User: The surface this nanobody covers is a patch of loops and neighbouring helices on bacterial 5-formyltetrahydrofolate cyclo-ligase.

Target: MPKRSLRQQMLAQRLALSREAWHASSLLAQQNLLSLEEYSRAECIALYAPARNEADTTEIVAAAFRAGKRVLYPAVCGEHMVFRQVEGLASLEQGSFGILEPCPTGVDHHADEPDLIVVPGVAFDLSGHRIGYGKGFYDRFLRHPGRTAHLVGLCHDFQIVGGAIPAEGHDIRMEIIVSDRRVVRCGSNRSHLGDPD

Starting nanobody: EVQLVESGGGVVQPGGSLRLSCVASRIDDILYWIAWYRQTPGNQRDWLATIFGYDYTEYADSVKGRFTVSRDNAKNTVYLQMNSLRPEDTALYYCRDVQRGYWGQGTLVTVSS

How do they meet?

Expert: With each chain numbered sequentially, binder Trp33 and Phe52 cover a hydrophobic area around target Leu89. Binder Tyr32 and Tyr54 lean on target Trp22, while CDR3 hydrogen-bonds to the target's loop backbone. All structures and outcomes here are computed predictions, plausible but unmeasured.

User: Does G53V sacrifice binding strength?

Expert: Yes, predicted strength falls sharply. Gly53 in CDR2 only grazes target Arg19, Asp56 and Thr58, and with valine the nanobody has no reliable placement. This position may need glycine's small size or backbone flexibility. The starting design remains the reference.

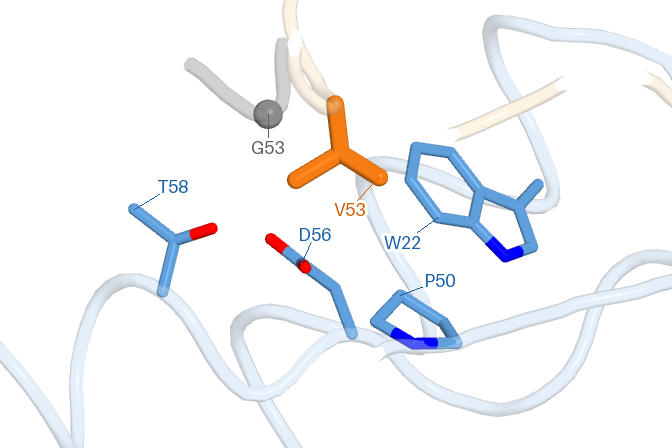
G53V beside target Trp22, Pro50, Asp56 and Thr58, with the old residue gray, the new orange and the target's blue. Dashes in these pictures mark polar contacts in a single prediction; the text goes by what most predictions agree on, which may be fewer bonds.

User: Is F52S bad news for binding?

Expert: Yes, predicted binding suffers badly. Phe52 in CDR2 rests against target Thr58, Val61 and Leu89. Small, polar serine probably cannot cover that greasy surface, though the variant's position is uncertain.

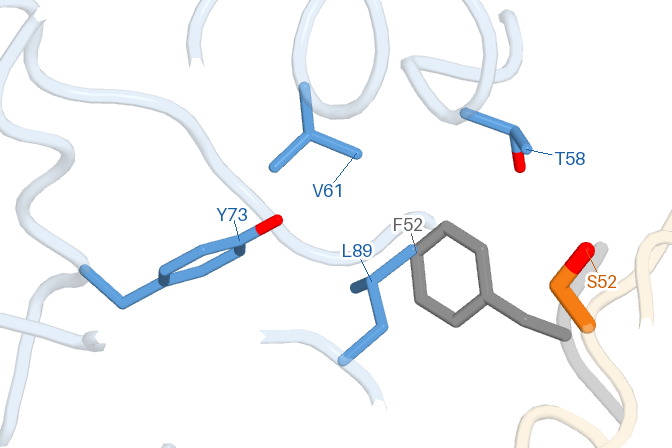
F52S overlaid on the reference pose, with target Thr58, Val61, Tyr73 and Leu89.

User: Can E58F+G101E be regarded as beneficial for engaging the target?

Expert: No, it is predicted to be detrimental. Glu58 in CDR2 contacts target Ala90, while Gly101 in CDR3 brushes target Gly98 and Glu101. No dependable pose emerges. The new glutamate might repel target Glu101, but either swap could be responsible.

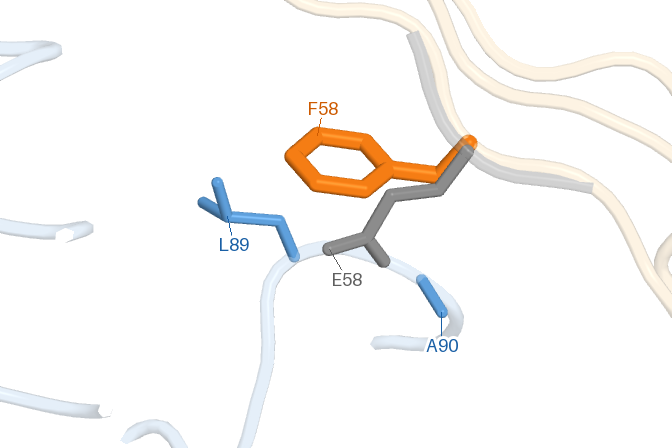
E58F overlaid on the reference pose, with target Leu89 and Ala90.

User: Does W33Q+G53S cost binding strength?

Expert: Yes, the modelled loss is large. Trp33 in CDR1 lies against target Leu89, Leu92 and Ile99, which probably suit its broad ring better than polar glutamine. The variant docks unconvincingly, and losing binder Gly53 may contribute.

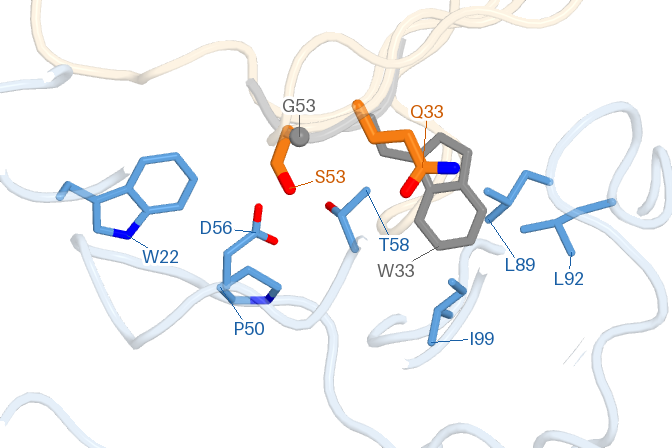
W33Q+G53S overlaid on the reference pose, with target residues including Thr58, Leu89, Leu92 and Ile99.

User: Is I30F+V98I bad news?

Expert: No, good news: predicted binding rises, and this variant becomes the reference. In CDR1, Ile30 only skims target Arg19 and Asn53, whereas Phe30 settles against target Arg19 and Trp22, both natural partners for an aromatic ring. In CDR3, Val98 contacts target Leu92; Ile98 meets target Glu93 and forms a backbone hydrogen bond with target Ile99.

Binder Arg71 also no longer sits near the like-charged target Arg19, although the framework loses contacts with target Arg19 and Gln94. Neither swap can take sole credit.

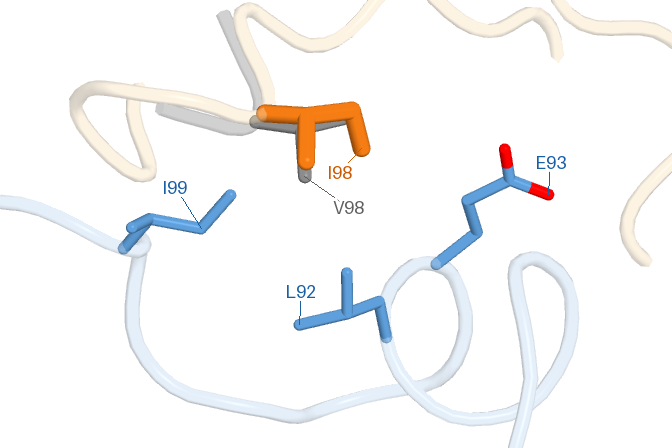
V98I with target Leu92, Glu93 and Ile99.

User: Can F30D+Y56I be considered beneficial?

Expert: No, it is predicted to be very detrimental. Binder Phe30 contacts target Arg19 and Trp22, and Tyr56 in CDR2 now covers target Thr58 and Ala62. Removing both rings plausibly costs packing, but there is no trustworthy pose to confirm it.

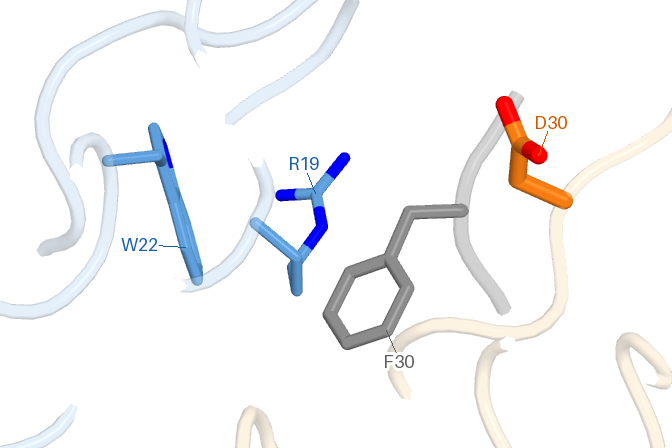
F30D overlaid on the reference pose, with target Arg19 and Trp22.

User: Does E58L+R100H sacrifice strength?

Expert: Yes, computed strength drops steeply. Binder Glu58 now touches target Leu89, and Arg100 in CDR3 lightly meets target Gly98 and Glu101. Leucine might seem suited to its neighbour, yet the variant finds no reliable fit. The contacts leave this unexplained.

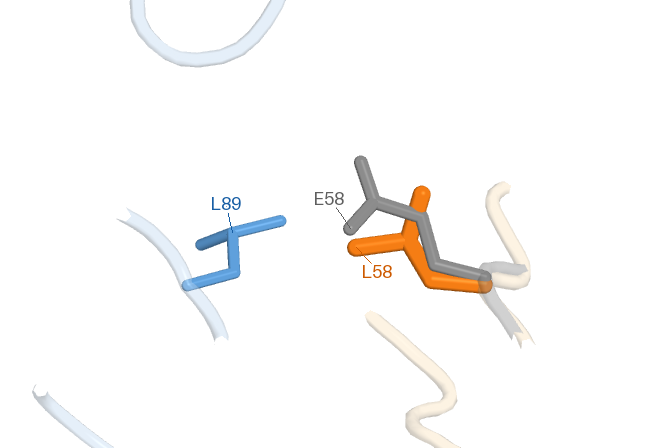
E58L overlaid on the reference pose, with target Leu89.

User: Is G53E+G101L bad news for binding?

Expert: Yes, expected binding suffers greatly. Both binder glycines make only glancing contact, and the variant's placement is uncertain. Glutamate could crowd CDR2 and repel target Asp56, though leucine's effect cannot be separated.

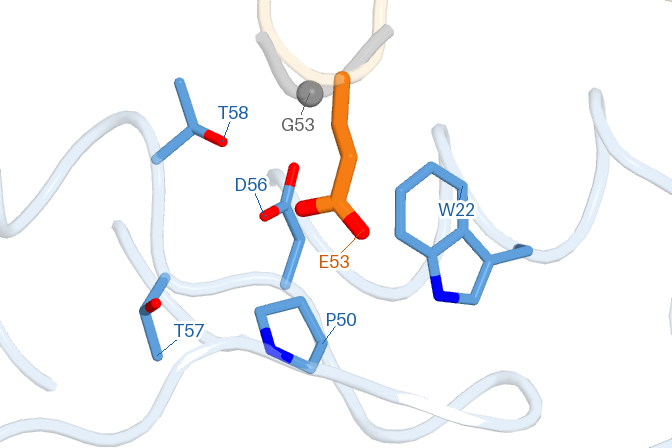
G53E overlaid on the reference pose, with target Trp22, Pro50, Asp56, Thr57 and Thr58.

User: Can F30I+G53D be regarded as helpful?

Expert: No, it is modelled as very harmful. It removes the ring lying against target Arg19 and Trp22 and puts an acid at a position near target Asp56. Either could matter, and no convincing complex emerges.

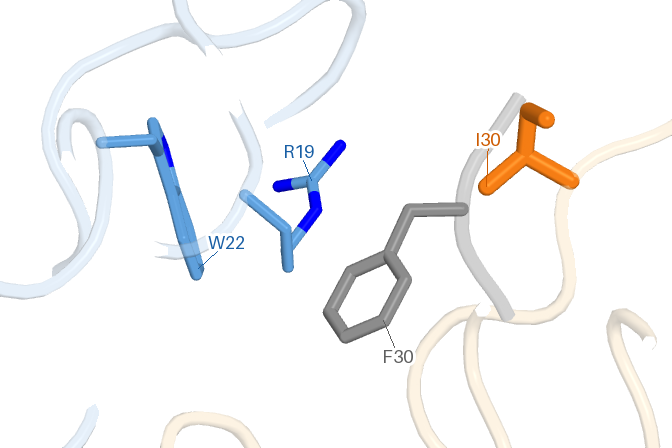
F30I overlaid on the reference pose, with target Arg19 and Trp22.

User: Does Y54F give up binding strength?

Expert: Yes, predicted strength declines. Tyr54 in CDR2 contacts target Arg19, Trp22 and His23; phenylalanine keeps Arg19 and His23 but loses Trp22. Binder Asp29 also loses its hydrogen bond to the backbone of target Arg52, and binder Trp33 parts from target Leu89. The hydroxyl may help seat the surrounding loops.

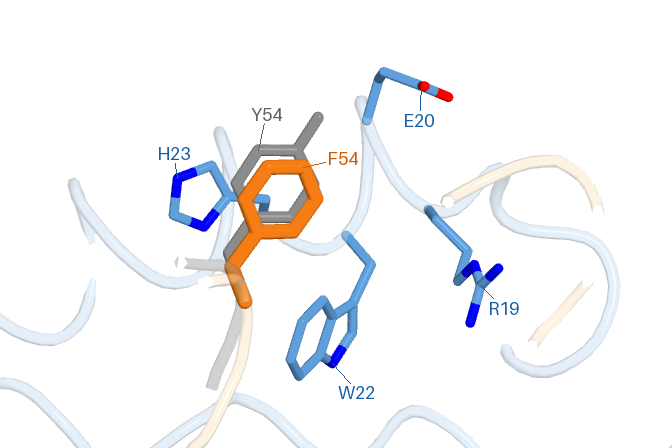
Y54F with target Arg19, Glu20, Trp22 and His23.

User: Real talk, is G53L bad news?

Expert: Yes, modelled binding suffers severely. Binder Gly53 sits at the edge of target Asp56 and Thr58, and leucine leaves no credible pose. As with valine, this swap alone does the damage, suggesting little tolerance for a side chain here.

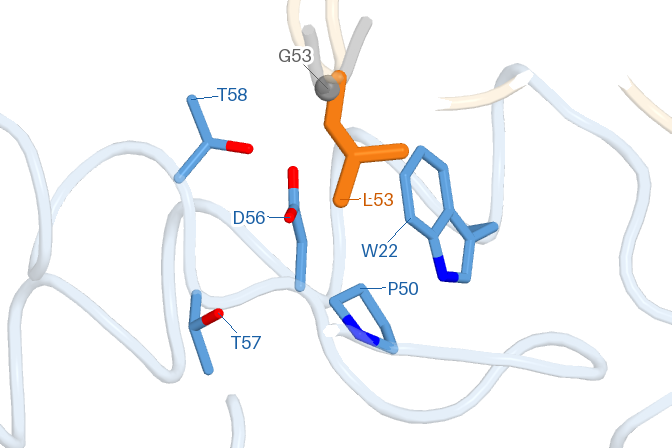
G53L overlaid on the reference pose, with target Trp22, Pro50, Asp56, Thr57 and Thr58.

User: Can W33V+R96N be considered beneficial for engagement?

Expert: No, the prediction is strongly detrimental. Binder Trp33 spans target Tyr73, Leu89, Leu92 and Ile99, probably beyond valine's reach. Arg96 in CDR3 only skirts the target stretch from Leu92 to Gly98, but its replacement may also count. The variant cannot be placed reliably.

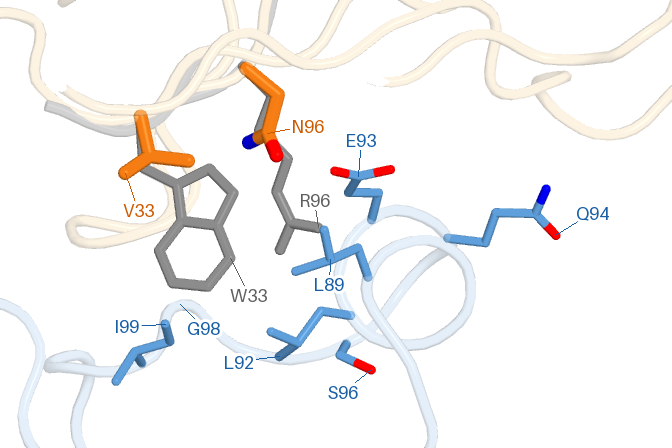
W33V+R96N overlaid on the reference pose, with target residues including Leu89, Leu92, Glu93 and Ile99.

User: Does Q99S sacrifice binding strength?

Expert: No, predicted strength improves, making this the reference. In CDR3, Ser99 keeps glutamine's contact with target Ala49 and its hydrogen bond to the backbone of target Pro50, but loses backbone pairing with target Ile99 and Leu100.

The nanobody shifts, and its Tyr32 trades target Asp56 and Thr58 for packing against Ala51 and hydrogen bonding with Asn53. The gain may come from that reseating.

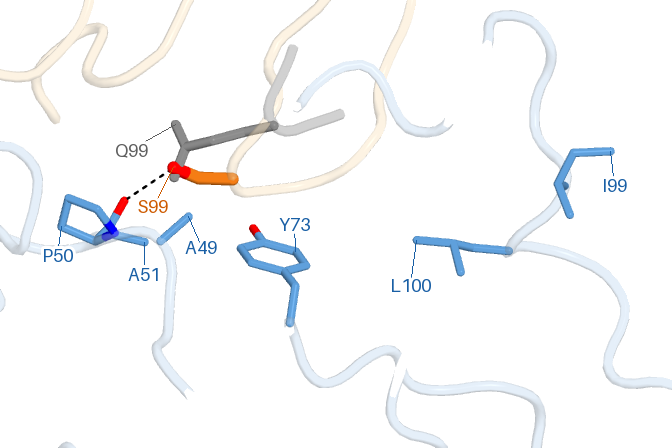
Q99S with target Ala49, Pro50, Ala51, Tyr73, Ile99 and Leu100.

User: Is F52L+S99Q bad news for binding?

Expert: No, good news: computed binding rises, and this becomes the reference. Binder Leu52 keeps phenylalanine's contacts with target Thr58 and Leu89 while releasing Leu92. The restored Gln99 regains backbone pairing with target Ile99 and Leu100, and binder Ile98 pairs with target Ile99 again. Binder Trp33 and Gly53 lose hydrogen bonds to target Thr58.

Because glutamine is back, only F52L separates this design from the earlier I30F+V98I reference, so leucine appears preferable in that setting. Unlike serine, it presumably preserves hydrophobic cover.

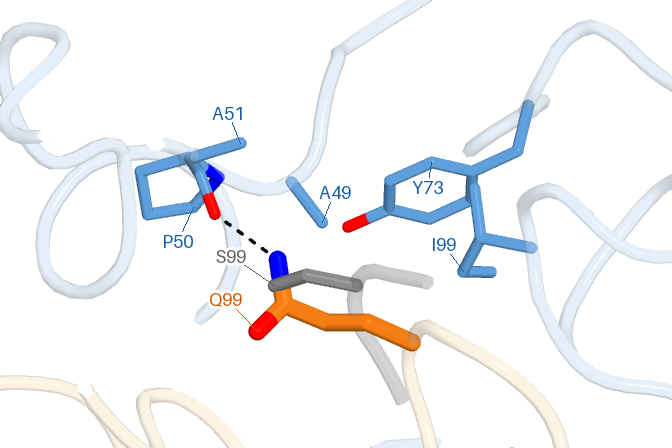
S99Q with target Ala49, Pro50, Ala51, Tyr73 and Ile99.

User: Can G53Y+G101K be regarded as beneficial?

Expert: No, it is predicted to be highly detrimental. Where binder Gly53 grazes target Trp22, Asp56 and Thr58, tyrosine presses against target Trp22 and His23. Binder position 101 goes from brushing target Gly98 and Glu101 to brushing Ile99.

The nanobody moves, gaining contacts with target Leu89, but its Asp29 leaves target Arg52 and its Tyr54 leaves target Arg19. The new contacts apparently fail to repay that displacement, which either swap might cause.

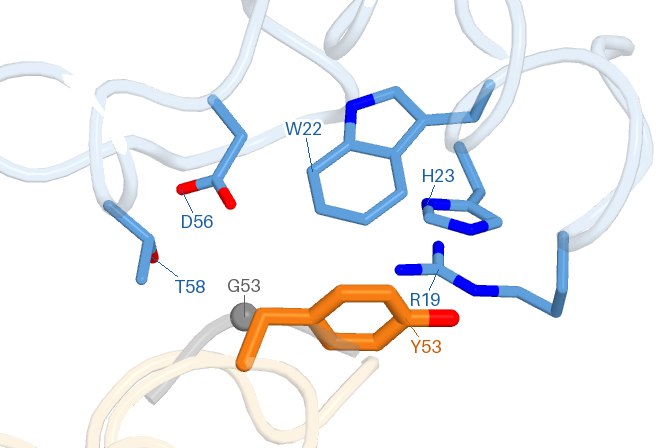
G53Y with target Arg19, Trp22, His23, Asp56 and Thr58.

User: Which design comes out best?

Expert: The one carrying I30F+F52L+V98I, which is predicted to bind far better than the start, with a confidently modelled interface.

Final nanobody: EVQLVESGGGVVQPGGSLRLSCVASRIDDFLYWIAWYRQTPGNQRDWLATILGYDYTEYADSVKGRFTVSRDNAKNTVYLQMNSLRPEDTALYYCRDIQRGYWGQGTLVTVSS

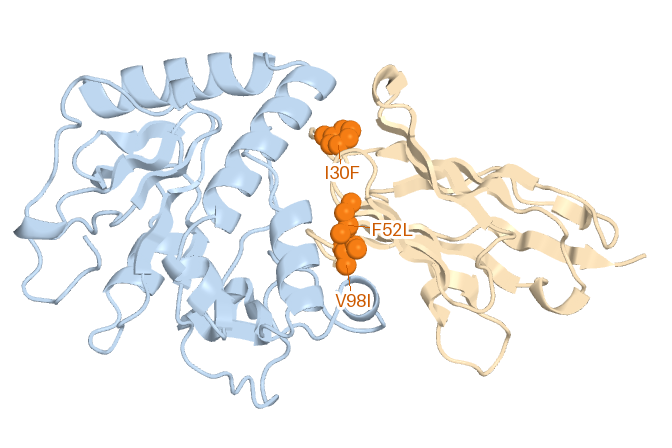
The final complex, with the target pale blue, the binder pale orange and side chains differing from the start as orange spheres.

User: What does this target want from a binder?

Expert: The predictions favor aromatic side chains at binder positions 30, 32 and 54, around target Arg19, Trp22 and His23, with tyrosine preferred to phenylalanine at 54. They also favor hydrophobic cover: binder Trp33 over target Ala49, Tyr73 and Ile99, and binder Leu52 and Tyr56 over target Thr58 and Leu89.

Hydrogen bonds to the target's loop backbone complete the modelled interface. Binder Ile98 and Gln99 pair with target Ile99 and Leu100, while binder Asp29, Tyr32 and Arg96 reach target Arg52, Asn53 and Glu93 respectively. Serine also works at binder position 99, with a shifted pose.

The predictions argue against replacing binder Gly53 or putting serine at position 52. Shrinking binder Phe30, Trp33 or Tyr56, or changing Glu58 or Gly101, also looks risky, though that evidence comes only from combined swaps.